Q: The target is the co-chaperonin GroES from Fusobacterium nucleatum subsp. polymorphum: MNIKPIGERVLLKPIKKEEKTKSGILLSSKSSNTDTKNEAEVVALGKGEKLEGIKVGDKVIFNKFSGNEIEDGDIKYLIVNADDILAVIE

The starting binder is an antibody Fv: VH: EVQLVQSGAEVKKPGSSVKVSCKASGGTFSNSAISWVRQAPGQGLEWMGGIGVSSGNTNYAQKFQGRVTITADESTSTAYMELSSLRSEDTAVYYCARLDYDTDAIDSWGQGTLVTVSS VL: NFMLTQPHSVSESPGKTVTISCTRSSGSITDEYVYWYQQRPGSAPTTVIYRDDERMSGVPDRFSGSIDSSSNSASLTISGLKTEDEADYYCQSSLFFLSNLVFGGGTKLTVL

A model of the two together, with the target as the first chain:
């Protein structure tokens, strides 16, 4: 499925809660206190001035209590308003 | 330290609607989500739906889709849950629960609101 | 969608250790955090464990949470069991985000 956001909306793919280092070592639960469930990759963009500075492939921080879930097979996406993008991670 | 106070118990007839309120105090309301969870007599906890307070975005359990409406009013720090087309099976205690933005935990539960549906 | 399965009841003597399991039916237990709630008769639930293994403020050290990815399950362990621990216990995870909560069926803990 090819999803194109309309207006000042962004299609996001959330980043999973658990992450391994490049060596395959799992982060501990205490280390994961810095793991946030509010990070995602930008997959697609709509149009509008509020989207300036956001590009496909960016990692962003978003309001995790926002957006609509979209499922495509096993892949889960969120579509959010630009106002719910809080920061771009550089 | 966040407190959730719900409206009082209600007795309803089948086919009617009920609207339960949940007023928050002692914490930031805007950066939270409010979930609604019910518990029929002698049964477990059943999630109904929730709302992201600042976004106004709602998600509903499939079982309740079309019968439940959840809203929030930031100016009064109050969330609402309305359940329509009531049946006897909807007799339950209805809880609101606040999800904290930073910890993702439910950090407060309301006291519960008994809704009795009887003919 | 997935379900969380808990034993209907468990019992154990004061001073002993009890473990309550919470098994996820599809997908991995590690995909989303697990939370644990205690509910005493006639009362609202209270949160005991959040994010798999973190204790809520005021919860005694004898309560602990853990994850076992090989059995696709979470566990709540209560050591030094006290009669006041007698309650219903629920695990909870999320389908996609915290607004889509999934509860286990609940476990009645009896302290004999």
């Amino acid at each position: 499925m090819n999803i194109k956001p309309i207006g000042e909306r962004v299609l996001l793919k959330p980043i999973k809660k658990e992450e391994k280092t490049k060596s395959g070592i799992l982060l501990s639960s205490k280390s994961s206190n810095t793991d946030t469930k509010n990070e995602a990759e930008v997959v697609a963009l709509g149009k509008g001035e509020k989207l300036e500075g956001i590009k496909v492939g960016d990692k962003v921080i978003f309001n995790k209590f926002s957006g609509n879930e979209i499922e495509d097979g096993d892949i889960k996406y969120l579509i959010v308003n630009a106002d719910d993008i809080l920061a771009v991670i550089e | 330290e966040v407190q959730l106070v719900q409206s009082g118990a209600e007795v309803k007839k089948p086919g009617s609607s009920v609207k339960v309120s949940c007023k928050a105090s002692g914490g930031t309301f805007s950066n939270s989500a409010i979930s609604w969870v019910r518990q029929a007599p002698g049964q477990g906890l059943e999630w109904m739906g929730g709302i992201g307070v600042s976004s106004g975005n709602t998600n509903y359990a499939q079982k309740f889709q079309g019968r439940v409406t959840i809203t929030a009013d930031e100016s009064t720090s109050t969330a609402y849950m309305e359940l329509s087309s009531l049946r006897s099976e909807d007799t339950a205690v209805y809880y609101c629960a606040r999800l904290d933005y930073d910890t993702d935990a439910i950090d407060s539960w309301g006291q519960g609101t008994l809704v009795t549906v009887s003919s | 969608n997935f379900m969380l399965t808990q034993p209907h009841s468990v019992s154990e003597s004061p001073g002993k250790t009890v473990t309550i399991s919470c098994t996820r039916s599809s997908g991995s237990i590690t995909d989303e955090y697990v939370y644990w709630y205690q509910q005493r008769p006639g009362s609202a639930p209270t949160t005991v464990i959040y994010r798999d293994d973190e204790r809520m403020s005021g919860v005694p050290d004898r309560f602990s949470g853990s994850i076992d990815s090989s059995s696709n399950s979470a566990s709540l362990t209560i050591s030094g069991l006290k009669t006041e621990d007698e309650a219903d216990y629920y695990c909870q995870s999320s389908l996609f985000f915290l607004s889509n909560l999934v509860f286990g069926g609940g476990t009645k803990l009896t302290v004999l």

Where do they meet?

A: Every contact and binding judgment here comes from structure prediction rather than experiment. Binder residues carry H: or L: for the heavy or light chain, each numbered sequentially; target residues have no prefix.

The site centers on the target's loop from Asn63 to Gly67. Phe65 touches H:Ala33, H:Tyr101 and L:Leu98, while CDR-H2 hydrogen-bonds along the loop. Binder carboxylates pair with Lys16, Lys37 and Lys64, and L:Phe96 and L:Phe97 cover the strand residues Pro14 and Leu78. Each variant is built on the best design so far, called the template.

Q: Is the H:Ala33Phe/H:Asp100Leu/L:Phe97Val variant a weaker or stronger partner for GroES?

A: Weaker, the prediction suggests. In the template, H:Ala33 rests against Phe65, H:Asp100 grazes it, and L:Phe97 covers Pro14, Phe62 and Leu78. The variant cannot be placed reliably, so crowding at Phe65 and lost aromatic packing are only possible explanations.

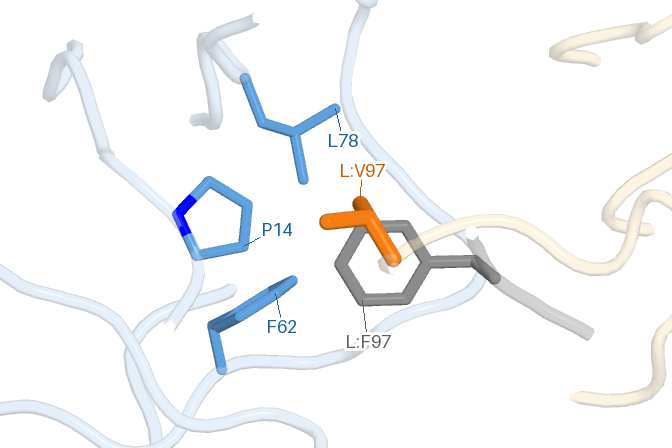
L:Phe97Val near Pro14, Phe62 and Leu78, with the old binder laid onto the new pose, the old side chain gray, the new orange and target residues blue. Throughout, dashed lines are the polar contacts of just the one model drawn; the text goes by what most predictions agree on, which may be fewer bonds.

Q: Is binding lower or higher after L:Glu32Asp/L:Asp52Lys/L:Glu54Ala?

A: Neither; predicted binding is essentially the same. L:Asp32 preserves the salt bridge to Lys37, L:Lys52 newly reaches Ser28, and position L:54 stays peripheral. The pose shifts, gaining a hydrogen bond to Asn68 but losing those to Asn63 and Phe62. The template stays.

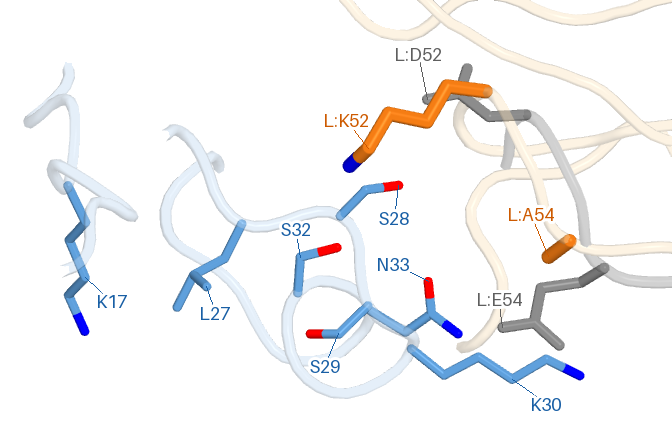
L:Asp52Lys/L:Glu54Ala with the target's Ser28, Lys30 and Asn33.

Q: Relative to the template, would L:Tyr33Asp/L:Leu95Gln/L:Leu98Trp be expected to raise or lower binding?

A: Raise it, by a large predicted margin, and this becomes the template. Where L:Tyr33 leans on Lys37, aspartate forms a salt bridge. L:Gln95 turns a glancing contact with Lys76 into a hydrogen bond from its own backbone. L:Trp98 keeps leucine's contact with Phe65, reaches Ser66 and hydrogen-bonds to the Lys64 backbone, which a leucine side chain cannot do. The pose also shifts, moving L:Phe97 from the strands onto Phe65. Any of the three replacements may contribute.

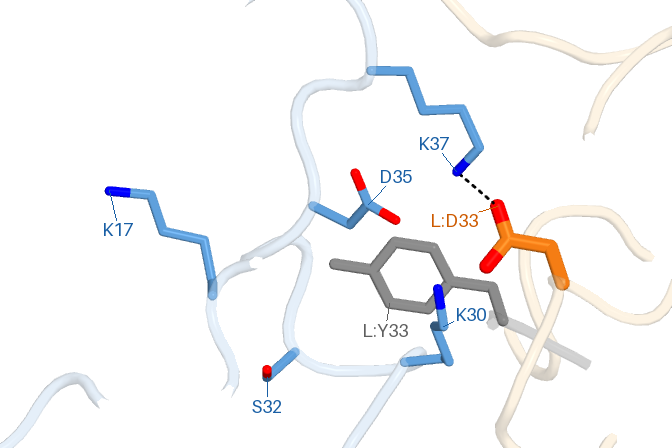
L:Tyr33Asp with the target's Asp35 and Lys37.

Q: How does L:Glu32Gly/L:Asp33Tyr/L:Trp98Leu change binding?

A: It sharply erodes predicted binding, leaving no dependable pose. L:Glu32 has no stable contact to lose, but the two reversions remove the groups that bond to Lys37 and the Lys64 backbone, a plausible cause.

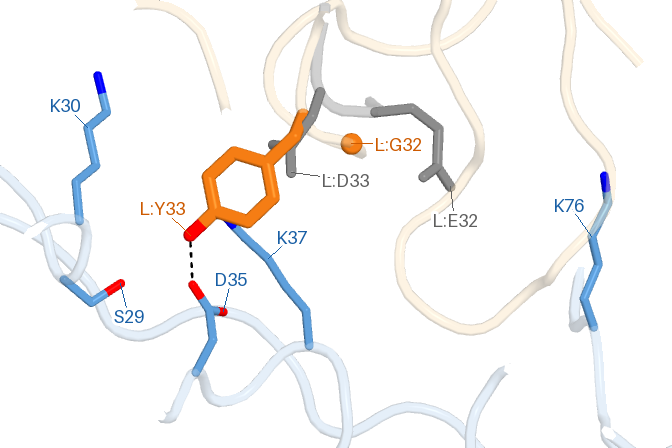
L:Asp33Tyr/L:Glu32Gly with the target's Lys30, Asp35 and Lys37.

Q: Should I prioritize H:Tyr101His when choosing which binders to make?

A: No particular reason; computed binding is about unchanged. Histidine gives up tyrosine's side-chain hydrogen bonds to the Phe62 and Lys64 backbones. It still lies against Lys64 and Phe65 and bonds to Lys64 through its own backbone, which may be enough. Tyrosine stays.

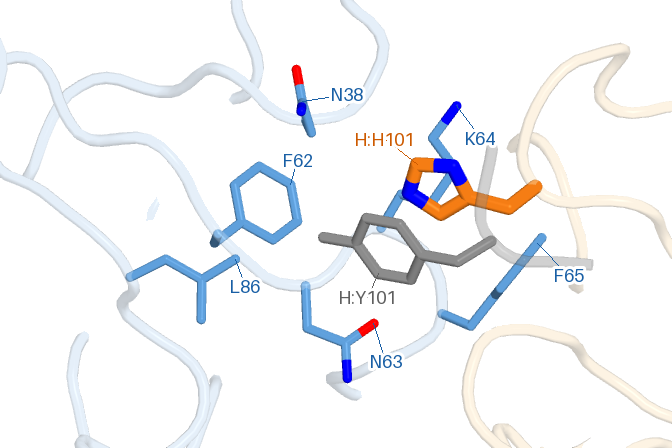
H:Tyr101His beside the target's Phe62, Lys64 and Phe65.

Q: Does H:Ala33Phe/L:Thr30Gly/L:Phe96Arg make a weaker or stronger partner?

A: Much weaker, as modelled. H:Phe33 still touches Phe65, and position L:30 has no lasting contact either way. L:Arg96 bonds to the Glu69 backbone but drops phenylalanine's packing against Lys76. The pose shifts, and H:Ser54 and H:Ser55 lose their hydrogen bonds to the central loop. Bulk at H:33 may displace them, though it is not tested alone.

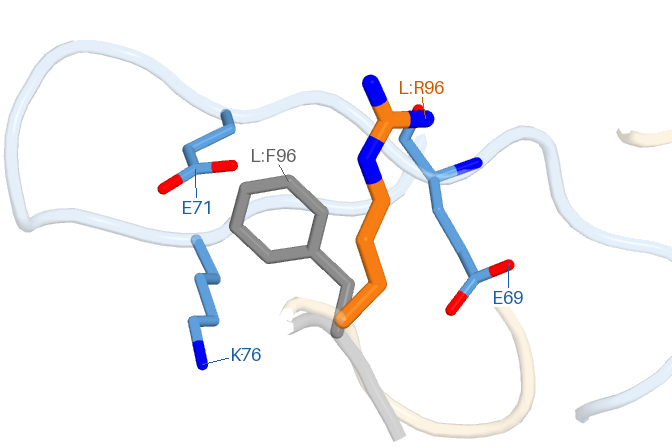
L:Phe96Arg near Glu69, Glu71 and Lys76, with the old binder laid onto the new pose.

Q: Would H:Leu99Ile raise or lower binding against the template?

A: Neither; binding is expected to stay level, so leucine remains. Both isomers lie against Phe65 and presumably offer its ring a similar nonpolar surface.

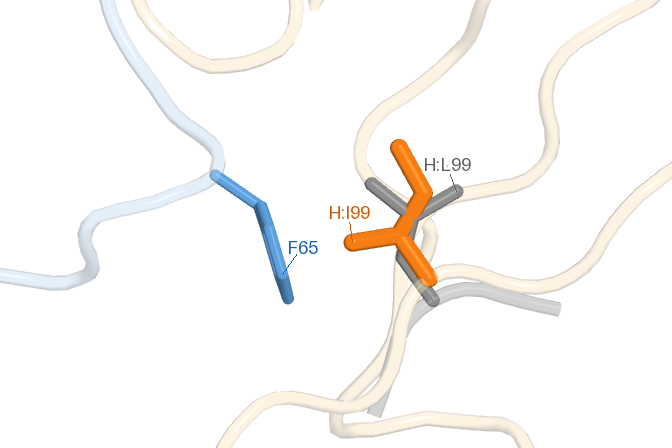
H:Leu99Ile beside the target's Phe65.

Q: Briefly, what does H:Asn57Thr do to binding?

A: It slightly boosts predicted binding and joins the template. Threonine keeps this CDR-H2 position against Ser66 and Gly67 and retains the hydrogen bond to the Gly67 backbone, while asparagine's bond to Asn68 disappears. The contacts do not explain the gain.

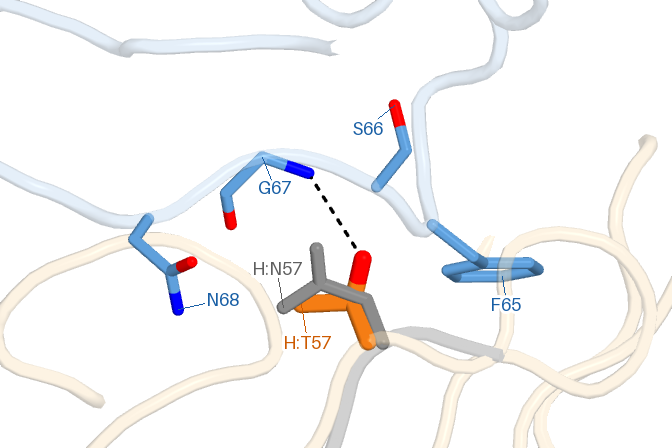
H:Asn57Thr along the target's Ser66, Gly67 and Asn68.

Q: Does H:Ala33Trp/H:Thr57Ser/L:Asp53Leu deserve priority?

A: No; predicted binding falls steeply. H:Trp33 meets Phe65 in a shifted pose, and H:Ser54 again loses Asn63. H:Ser57 keeps the Gly67 hydrogen bond but not the packing there. L:Leu53 trades a salt bridge with Lys30 for contact with Leu27 and Ser31. Crowding, reduced packing and the lost charge could each matter.

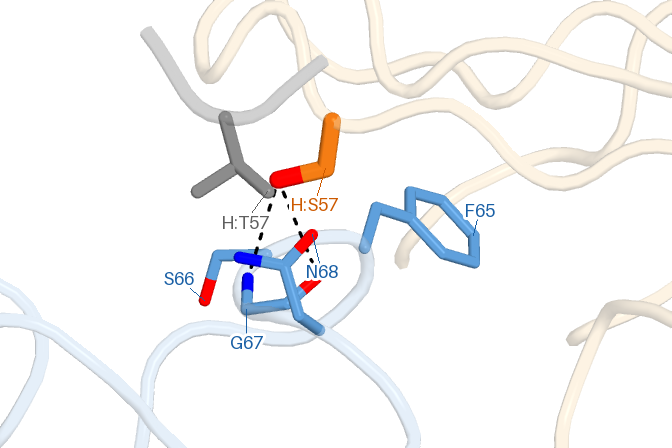
H:Thr57Ser beside the target's Ser66 and Gly67.

Q: Is H:Tyr101Ser/H:Asp102Glu/L:Ser99Tyr a weaker or stronger partner?

A: Weaker, by the prediction. H:Ser101 keeps its backbone bond to Lys64 and touches Phe65, but no longer covers Asn63 and Lys64 or bonds to Phe62. H:Glu102 loses a marginal contact with Lys64. L:Tyr99 gains a hydrogen bond to the Glu69 backbone, yet the pose moves and bonds to Gly67 and Lys76 break. Losing the ring at H:101 is one possible cause.

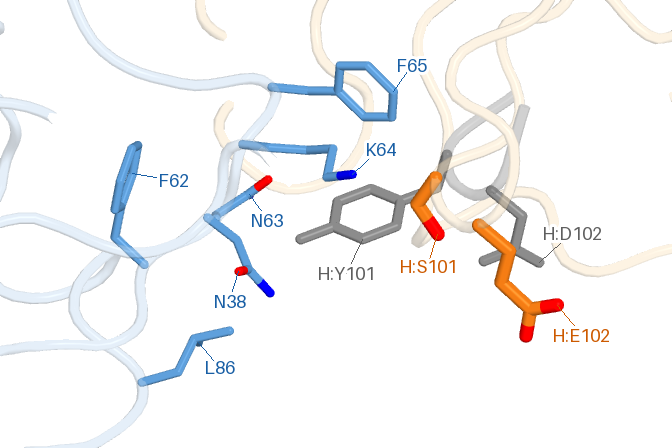
H:Tyr101Ser/H:Asp102Glu with the target's Asn63, Lys64 and Phe65.

Q: After H:Leu99Gln, is binding lower or higher?

A: Probably lower, though the prediction leaves some doubt. Glutamine still contacts Phe65, but a polar amide may suit that ring less well than leucine's hydrocarbon does.

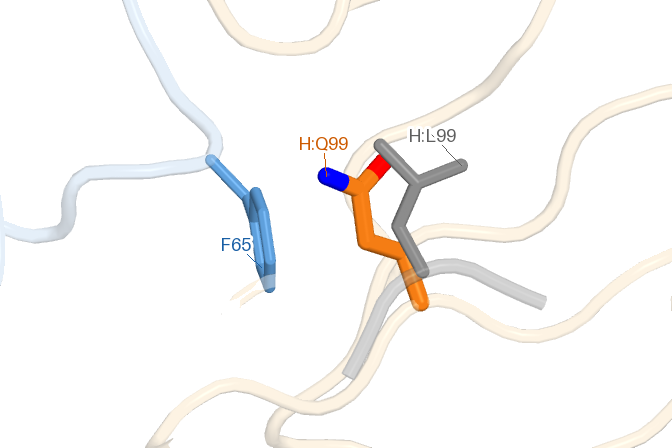
H:Leu99Gln beside the target's Phe65.

Q: Would you expect L:Ser99His to raise or lower binding?

A: Neither; modelled binding holds steady, and serine stays. Serine has no consistent partner, and histidine only brushes Ser66, Gly67, Glu69 and Leu78, apparently too lightly to matter.

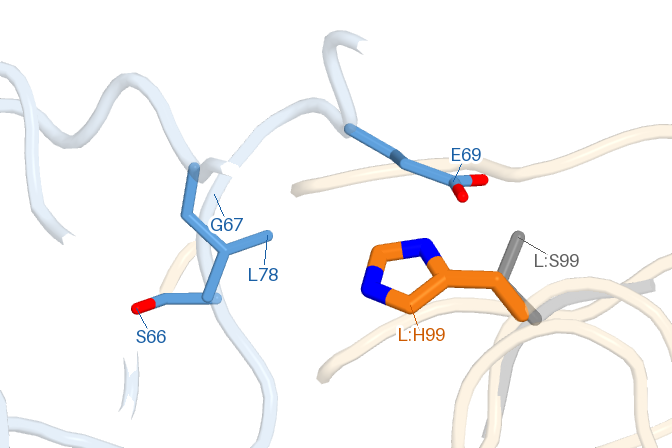
L:Ser99His near the target's Ser66, Gly67, Glu69 and Leu78.

Q: How, in short, does H:Leu99Trp change binding?

A: It gives a slight computed boost, and the template takes it on. Tryptophan contacts Phe65 as leucine does, perhaps with a broader nonpolar face. Elsewhere, L:Asn100 gains a hydrogen bond to Glu69 while H:Tyr101 loses its bond to Phe62, so the benefit may not be purely local.

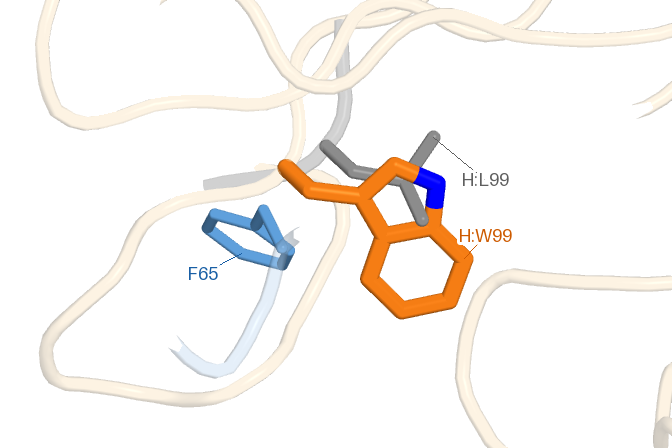
H:Leu99Trp beside the target's Phe65.

Q: On this template, should I prioritize H:Tyr101His?

A: There is no special reason to; predicted binding again hardly moves, and tyrosine remains. Histidine loses the side-chain bond to Lys64 but keeps the backbone bond and the packing against Lys64 and Phe65. The hydroxyl seems dispensable.

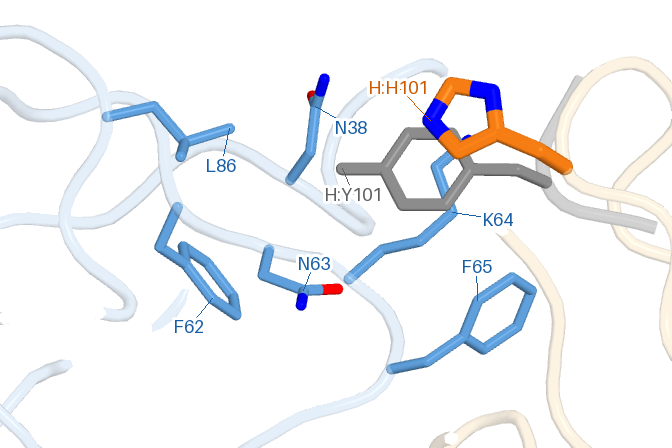
H:Tyr101His with the target's Asn63, Lys64 and Phe65.

Q: Is the L:Phe97Tyr variant a weaker or stronger partner?

A: Apparently neither, as modelled, so phenylalanine stays. Both rings sit against Lys37, Lys64 and Phe65, and the added hydroxyl finds no hydrogen bond to the target.

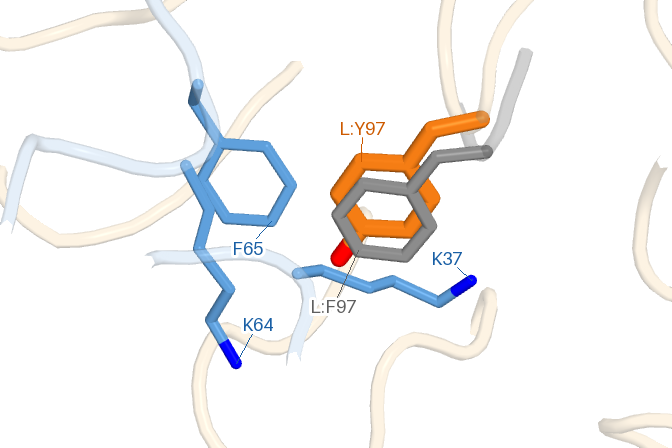
L:Phe97Tyr among the target's Lys37, Lys64 and Phe65.

Q: Is binding lower or higher after L:Trp98Leu?

A: Far lower in the prediction, with no trustworthy pose. This lone replacement shows how much the template depends on that tryptophan, probably because its indole both packs against Phe65 and donates a hydrogen bond to the Lys64 backbone.

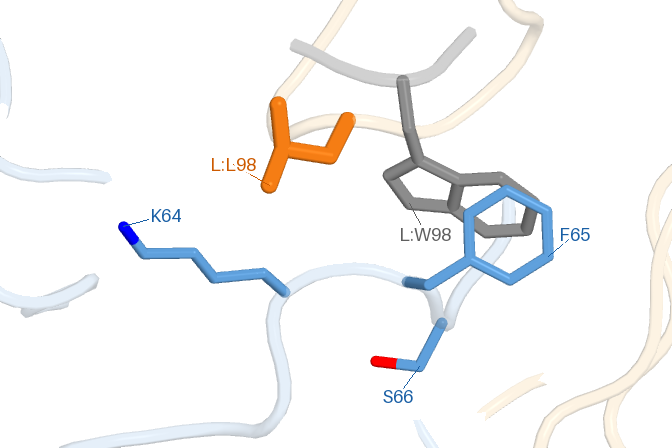
L:Trp98Leu beside the target's Lys64, Phe65 and Ser66.

Q: Which design comes out best overall?

A: The one carrying H:Asn57Thr/H:Leu99Trp/L:Tyr33Asp/L:Leu95Gln/L:Leu98Trp. Its interface is confidently modelled, and its predicted binding is far better than the starting design's. Its sequence is: VH: EVQLVQSGAEVKKPGSSVKVSCKASGGTFSNSAISWVRQAPGQGLEWMGGIGVSSGTTNYAQKFQGRVTITADESTSTAYMELSSLRSEDTAVYYCARWDYDTDAIDSWGQGTLVTVSS VL: NFMLTQPHSVSESPGKTVTISCTRSSGSITDEDVYWYQQRPGSAPTTVIYRDDERMSGVPDRFSGSIDSSSNSASLTISGLKTEDEADYYCQSSQFFWSNLVFGGGTKLTVL

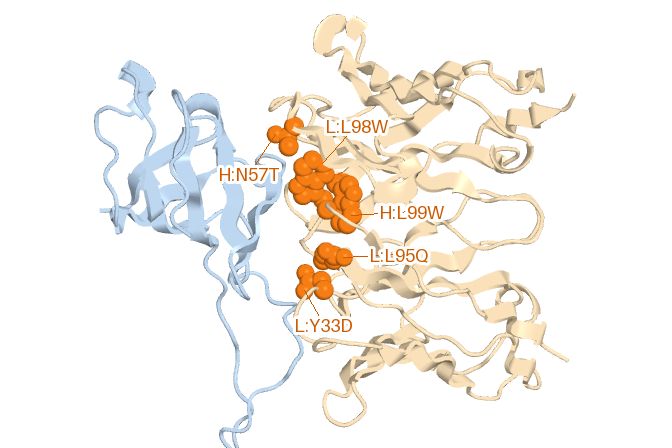
The whole complex, with GroES pale blue, the binder pale orange and side chains that differ from the start as orange spheres.

Q: What does this target want from a binder?

A: The predictions favor surrounding Phe65 with nonpolar side chains while hydrogen-bonding to its loop's backbone. Tryptophan at L:98 has the clearest support. H:99 suits a hydrophobic residue, with tryptophan slightly ahead. Tyrosine or histidine serves at H:101, and phenylalanine or tyrosine at L:97. Small polar residues at H:54, H:55 and H:57 follow the loop, with threonine marginally preferred at H:57. Around this core, L:Asp33 and H:Asp104 pair with Lys37 and Lys64, L:Gln95 bonds to Lys76, and L:Phe96 covers the strands, though none of these is tested alone.

The predictions argue against leucine at L:98 and probably glutamine at H:99. Large aromatics at H:33, serine at H:101, arginine at L:96 and valine at L:97 also merit caution, although each appears only alongside other replacements.